Refining a nanobody against a bacterial DUF86 protein

The target is a bacterial protein containing a DUF86 domain. Its site combines helical surface with an adjoining loop, and a 126-residue nanobody meets it mainly through CDR2 and CDR3. Every structure and binding effect here is a prediction from modelled interfaces, not a measurement.

Target sequence: MQRKTAKYLEDIREAAAAIREFVSGRSLADYRCDAMMRSAVERKFEIIGEAVRRIAAHDPETAARIGDQGRIISFRNVLIHGYDLIDDDEVWRVIHDHLPQLESDIGELLSGK

Starting nanobody: QVQLVESGGGLVQAGGSLRLSCAVSGRTSDDLVVGWFRQAPGKEREFVAGIFWMAGLSYVADSAKGRFTISRDNAKNSVYLQMDSLKPEDTALYYCAADSVAAGGSSVIGGNLAYWGQGTQVTVSS

In silico complex, binder last:
Amino acid sequence: MQRKTAKYLEDIREAAAAIREFVSGRSLADYRCDAMMRSAVERKFEIIGEAVRRIAAHDPETAARIGDQGRIISFRNVLIHGYDLIDDDEVWRVIHDHLPQLESDIGELLSGK
Amino acid sequence: QVQLVESGGGLVQAGGSLRLSCAVSGRTSDDLVVGWFRQAPGKEREFVAGIFWMAGLSYVADSAKGRFTISRDNAKNSVYLQMDSLKPEDTALYYCAADSVAAGGSSVIGGNLAYWGQGTQVTVSS
Repeated sequence: MQRKTAKYLEDIREAAAAIREFVSGRSLADYRCDAMMRSAVERKFEIIGEAVRRIAAHDPETAARIGDQGRIISFRNVLIHGYDLIDDDEVWRVIHDHLPQLESDIGELLSGK
Repeated sequence: QVQLVESGGGLVQAGGSLRLSCAVSGRTSDDLVVGWFRQAPGKEREFVAGIFWMAGLSYVADSAKGRFTISRDNAKNSVYLQMDSLKPEDTALYYCAADSVAAGGSSVIGGNLAYWGQGTQVTVSS
């Protein structure tokens, strides 16, 4: 694994941990009502997507071990363009349905497995 | 160039179901957002449902929520609109539309999309 790739993997792990902290003890109803929390979560997903995009560009063998990398990069693109289709419930589902697998994949890559 | 061809329209009785298909050809490597719209005679075109191809996120307009489902099939390069519990007010010409996610079109609900199909007629009789 390249040194630059390890840095991007660390950035992903840190951003994912921040999302976990932001939503800790919170419900979907809380998420709907807190614009600051929503903006913070979205910003962290943008950081994650950019890091995955950079890994895919220069270290495609490592990127192949990140499940759903195309989805992750696409989600970043959707967020930065401000599409009117995105709603808060869908972002909340991404946190719960997709973030755990990303965290597992990143943990395995950083552990050398 | 992206091309969109709708199919699956027809005449159905109220309470019935139809599945519309939007076959996508052309720019197959681009990430797309795909929307379904409808227009009844004498009315404004309205958004029905949309899906982000790669992200897998979707949204259904309030008028169709709980009755319509949007999905995509990578193998057939198609987007589907499953319409259940159809009502006479669902009668319209249904259009598929798409744009590149990376191109930065932000108003999908408003219909600011680069590519449009010719439409397929759905008629719901009482």

Numbering is sequential along each chain, with no antibody scheme. Below, residues numbered from 68 to 98 are the target's, including the loop from Tyr83 to Asp87; all others named are the nanobody's. Each variant is built on the best design so far and compared with it.

The first variant is D31S+Y59N+S100K+G104S. Asp31 hydrogen-bonds to Ser74, Tyr59 rests on Asp87, the Ser100 backbone bonds to Tyr83, and Gly104 grazes His81 and Tyr83. Against the target, it is predicted to perform far worse than the start. Asn59 reaches Leu85 and Asp87, but the other swapped residues make no lasting contact. The lost hydrogen bonds probably contribute.

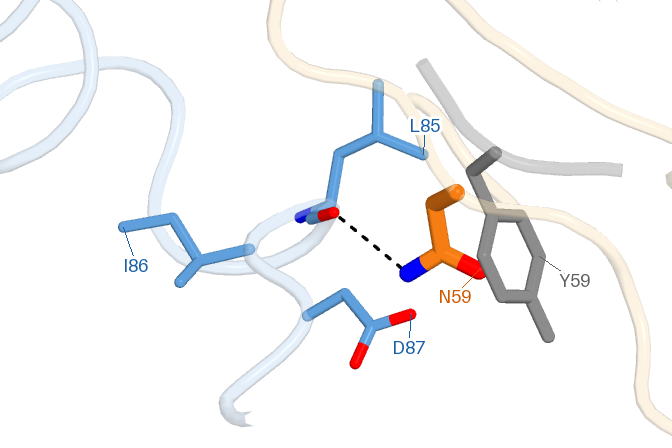
Y59N beside target Leu85, Ile86 and Asp87, with the old side chain gray, the new one orange and the target's residues blue. Only one of the repeated predictions is pictured each time, with dashes for its possible hydrogen bonds; the text counts only contacts that most of the models share.

Next comes L57V+I109K. Leu57 lies against Phe75 and Glu90, while Ile109 touches Asp84 and Leu85. Under these swaps, the interface is expected to become stronger, and both are kept. Val57 holds the same partners, and Lys109 bonds to the Asp84 backbone while still touching Leu85. Some Tyr83 contacts go, but Ala55 reaches Phe75 and the Gly56 backbone bonds to Arg93. The shorter valine may let CDR2 settle closer, and lysine plausibly suits the acidic loop.

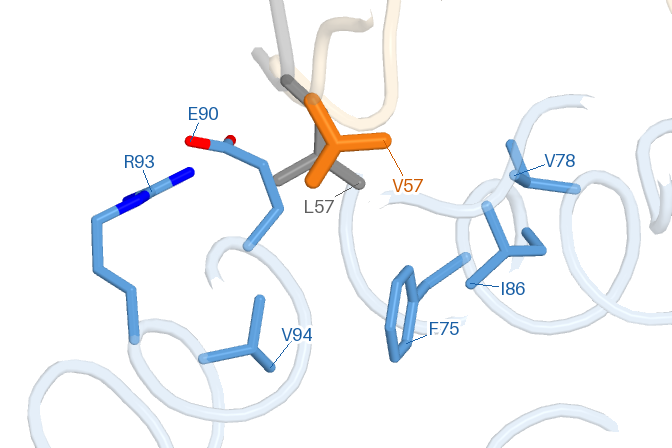
L57V among target Phe75, Val78, Glu90 and Val94.

F52L+V101Q+G105A+S106H changes Phe52, which covers Val78, Gly82 and Leu85; Val101, against Asn77 and Val78; Gly105, which skims the loop; and Ser106, which meets His81 and Tyr83. The computed result is a large loss in affinity. No reliable binding arrangement emerges, so contacts cannot explain it, though both swaps beside Val78 remove nonpolar surface.

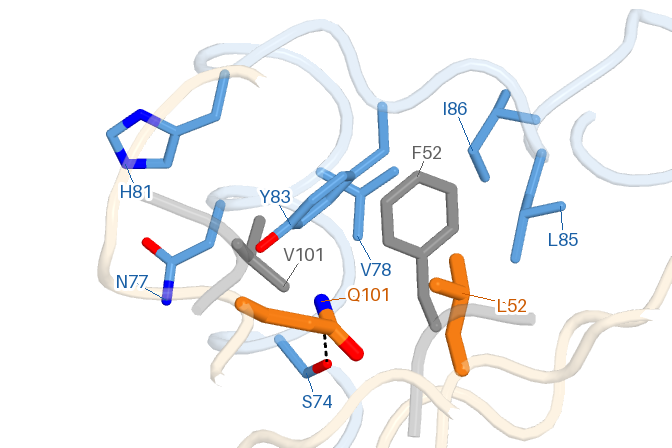
F52L and V101Q near target Asn77, Val78, His81 and Leu85.

F52Y+G105N adds a hydroxyl to the ring over Val78 and Leu85, and a side chain to the glycine skimming the loop. Its affinity is estimated to be lower than that of the best design so far. Tyr52 keeps Val78 and Leu85 but loses Gly82, Asn105 only brushes His81, and Ser106 lets go of His81 and Tyr83. Either addition may crowd the loop.

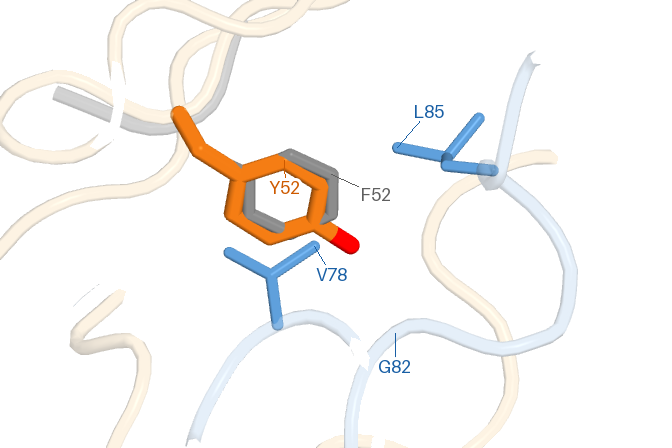
F52Y with target Val78, Gly82 and Leu85.

F52N+Y59R+A102Q+G105Q replaces the same ring and glycine, along with Tyr59, now lying along Leu85, Ile86 and Asp87, and Ala102, at the edge of His81. The variant is predicted to perform far worse. The nanobody shifts, and although Asn52 bonds to Ser74 and Arg59 to the Ile86 backbone, Leu85 loses touch with both position 52 and framework Phe47. New polar bonds seem a poor trade for aromatic cover.

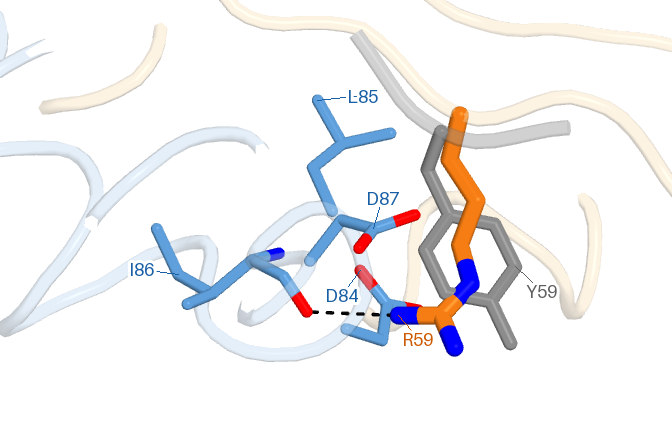
Y59R alongside target Asp84, Leu85, Ile86 and Asp87.

In S58R+V108I, the outgoing Ser58 hardly reaches Asp87 and Glu90, and Val108 leans on Leu85. The modelled interface becomes stronger, and both swaps carry forward. Arg58 forms a salt bridge and a backbone hydrogen bond with Glu90, despite the like charge of nearby Arg93. Ile108 touches Asp84 as well as Leu85, and the backbones of Ile108 and Lys109 bond to Asp84. Charge pairing and a fuller fit against the loop could both help.

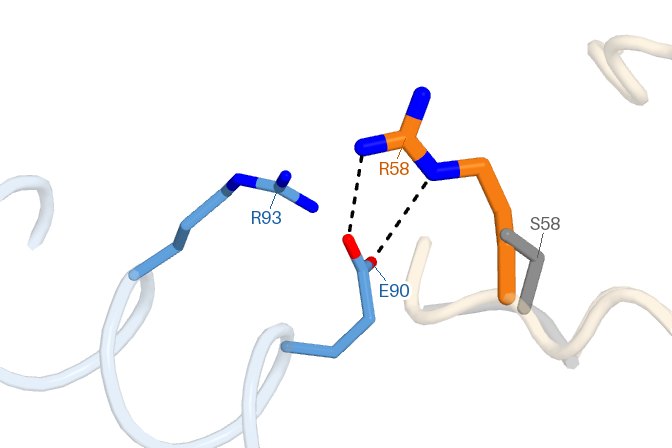
S58R beside target Glu90 and Arg93.

Y59E+G105Y exchanges the tyrosine along the loop and Gly105, whose backbone now bonds to Tyr83. The prediction is a large loss in affinity. Glu59 scarcely reaches Leu85 and Asp87, Tyr105 merely grazes His81, and the backbone bonds to Asp84 disappear. Glutamate gives up the ring and brings negative charge near Asp87, a likely mismatch.

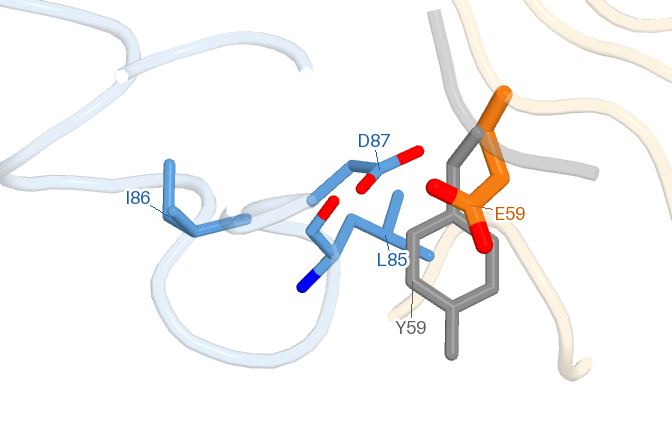
Y59E near target Leu85, Ile86 and Asp87.

W53T+M54L+A102S+N112D involves Met54, which touches Gly70; Ala102, at the edge of His81; and Trp53 and Asn112, which have no regular target partner. Affinity is estimated to be higher, and all four swaps stay. Leu54 reaches Ser74 as well as Gly70, while the others add no contact. A branched side chain may sit well on this stretch of helix, but indirect effects of the other swaps could matter too.

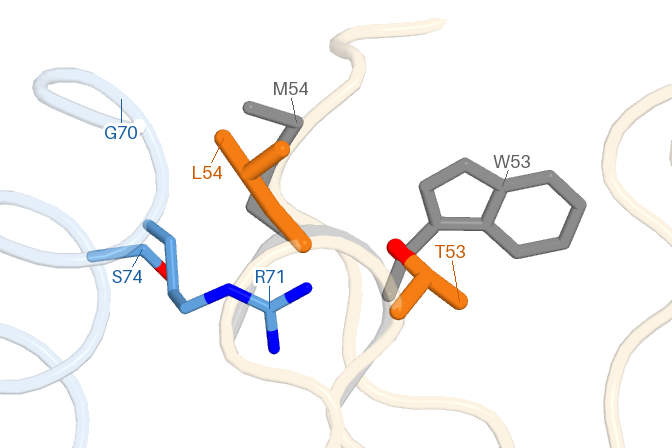
M54L and W53T with target Gly70, Arg71 and Ser74.

A55P+V57I+Y59R+I108P alters Ala55, whose backbone bonds to Arg71 and Ser74; Val57, against Phe75 and Glu90; and Tyr59 and Ile108, both on the loop. It is predicted to perform far worse, and no trustworthy pose is found. Proline restricts the backbone and lacks an amide hydrogen, so it may disrupt these backbone-bonded positions, though the cause remains unresolved.

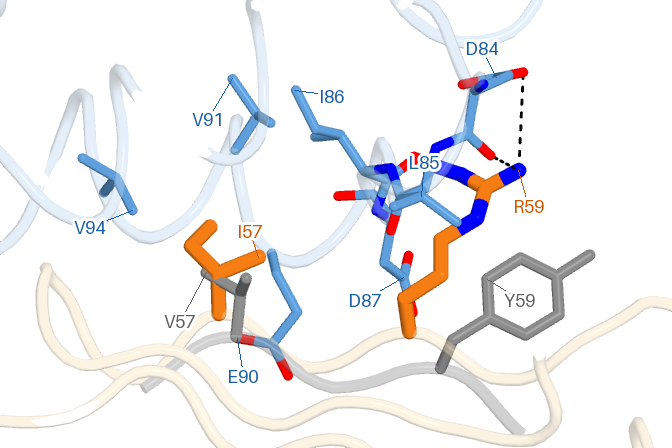
Y59R and V57I near target Leu85, Ile86, Asp87 and Glu90.

G56K+Y59Q+G105R+I108V changes Gly56, bonded to Arg93 through its backbone, Gly105, near His81, and again Tyr59 and Ile108 on the loop. The interface is expected to become much weaker. The complex is too uncertain for contacts to explain why, although lysine near Arg93 could be repelled, and the ring at 59 is again missing.

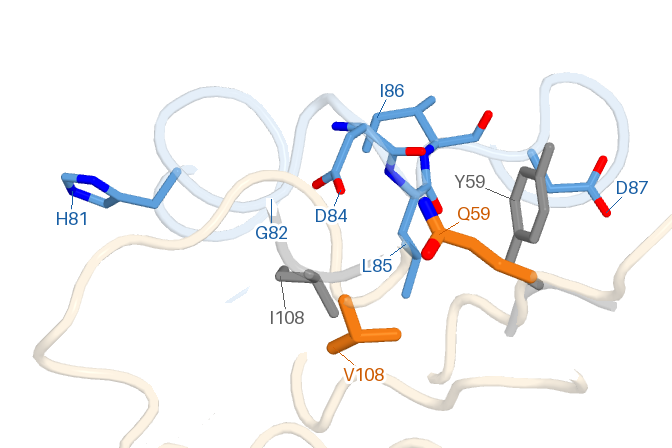
Y59Q and I108V, laid onto the earlier design's pose, near target Asp84, Leu85, Ile86 and Asp87.

V33I+F52H enlarges Val33, which just brushes Leu85, and replaces the phenylalanine over Val78, Gly82 and Leu85. The computed result is a large loss in affinity. Ile33 finds no lasting partner, His52 retains only Val78, and Phe47 comes away from Leu85. A smaller, more polar ring probably covers this nonpolar patch poorly.

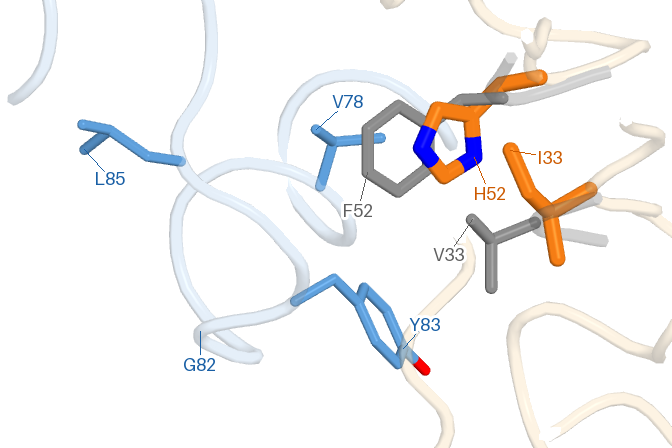
F52H and V33I near target Val78, Gly82 and Leu85.

D31H+S102T swaps Asp31, now bonded to Ser74 and Asn77, and Ser102, at the edge of His81. Its affinity is estimated to be lower than that of the best design so far. His31 preserves the bonds and adds Ile73, Thr102 stays peripheral, and Val78 trades contact with Val101 for Val57. These contacts offer no clear explanation.

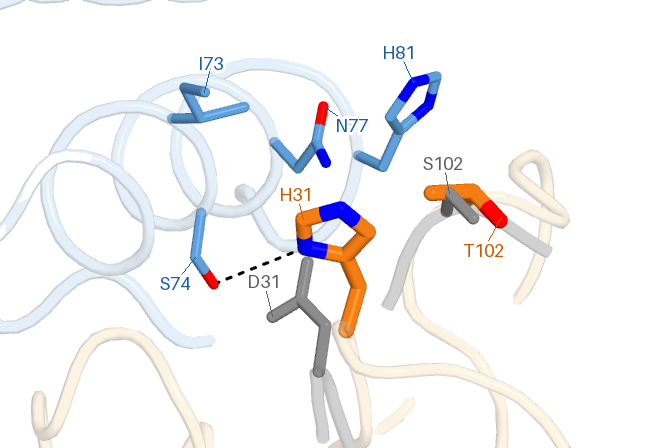
D31H and S102T beside target Ile73, Ser74, Asn77 and His81.

F52L+L54Y removes the ring over Val78 and Leu85 and introduces one where Leu54 meets Gly70 and Ser74. The variant is predicted to perform far worse. As with the earlier variant carrying F52L, no dependable pose results. That shared swap is a suspect, but tyrosine at 54 may also fit badly.

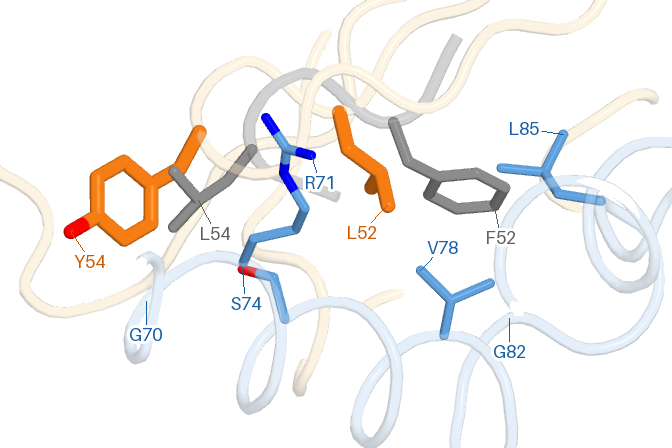
L54Y and F52L near target Gly70, Ser74, Val78 and Leu85.

L54M+A55S+G56W+V57L rewrites a stretch of CDR2 that touches Gly70, Arg71, Ser74, Phe75, Glu90 and Arg93. The modelled interface becomes weaker. Ser55 keeps alanine's partners, Leu57 adds Val78, and Trp56 spreads across Arg71, Ile72, Phe75 and Val94 and bonds to His98. Yet the backbone bonds to Arg93 and Glu90 vanish, and Phe52 loses Gly82. The added bulk may displace CDR2, so a larger footprint need not help.

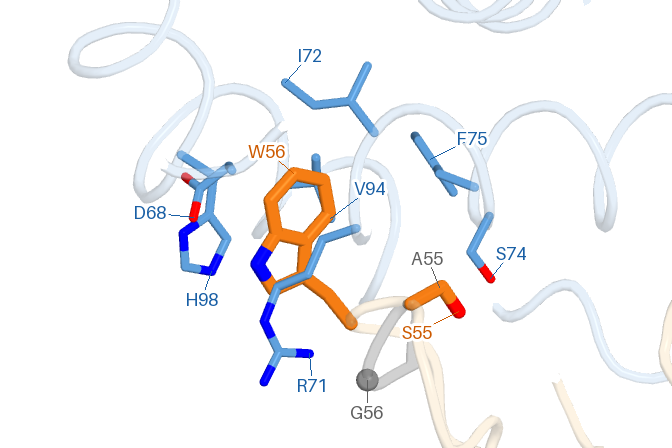
G56W and A55S among target Arg71, Ser74, Phe75, Val94 and His98.

L54I+V101M+I108L+K109L changes Leu54 on Gly70 and Ser74, Val101 on Asn77 and Val78, and Ile108 and Lys109, both bonded to Asp84. The prediction is a large loss in affinity. Met101 keeps its partners, but Ile54 loses Gly70, and both new leucines touch Leu85 without bonding to Asp84. Nonpolar contact alone seems insufficient at the loop.

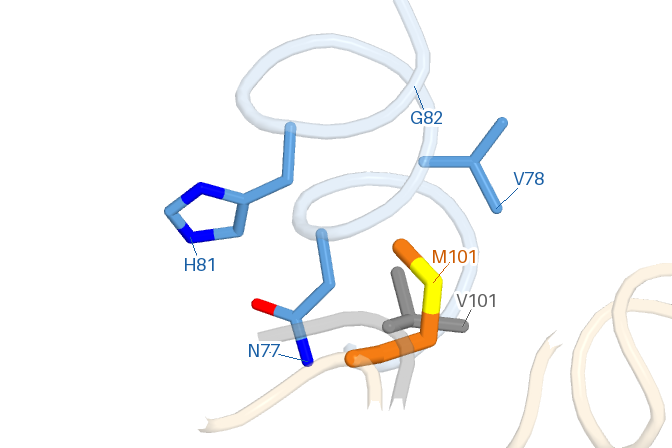
V101M near target Asn77, Val78 and His81.

R58L+I108V replaces the arginine paired with Glu90 and the isoleucine against Asp84 and Leu85. Affinity is estimated to be far lower. Leu58 still touches Glu90 but makes neither the salt bridge nor the backbone bond. Val108 keeps its bond to Asp84 with less surface contact, and Tyr59 loses Ile86. The missing charge pair is a likely contributor, though the smaller valine may share the cost.

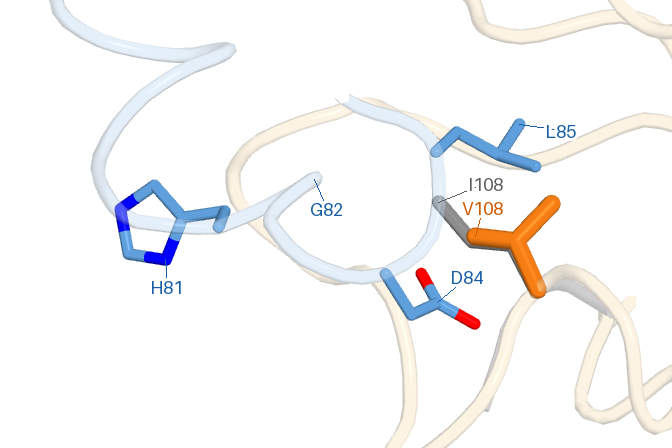
I108V beside target Gly82, Asp84 and Leu85.

The best design overall carries W53T+M54L+L57V+S58R+A102S+V108I+I109K+N112D. It is predicted to bind far better than the start, with a confidently modelled interface.

Final nanobody: QVQLVESGGGLVQAGGSLRLSCAVSGRTSDDLVVGWFRQAPGKEREFVAGIFTLAGVRYVADSAKGRFTISRDNAKNSVYLQMDSLKPEDTALYYCAADSVSAGGSSIKGGDLAYWGQGTQVTVSS

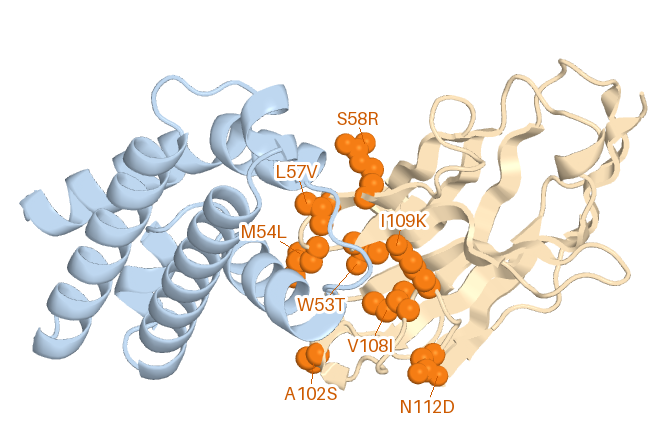
The whole final complex, target pale blue and nanobody pale orange, with side chains that differ from the start as orange spheres.

Because swaps always came in groups, preferences at single positions are inferences. The predictions favor aromatic cover for the target's Val78 and its loop around Leu85: phenylalanine at 52 and tyrosine at 59, supported by Phe47. Every variant replacing Phe52 or Tyr59 fares worse. Along the helical surface they favor modest side chains, with Leu54, Ala55, Gly56, Val57 and Val101, while Asp31 bonds to Ser74 and Asn77. The acidic residues appear to want arginine at 58 for Glu90, and isoleucine at 108 with lysine at 109 to hold Asp84 and Leu85.

The predictions argue against prolines at backbone-bonded positions, negative charge beside Asp87, and bulk that costs CDR2 its bonds to Glu90 and Arg93. Gly105 is safest left alone, although it only ever changes together with one of the two central aromatic residues.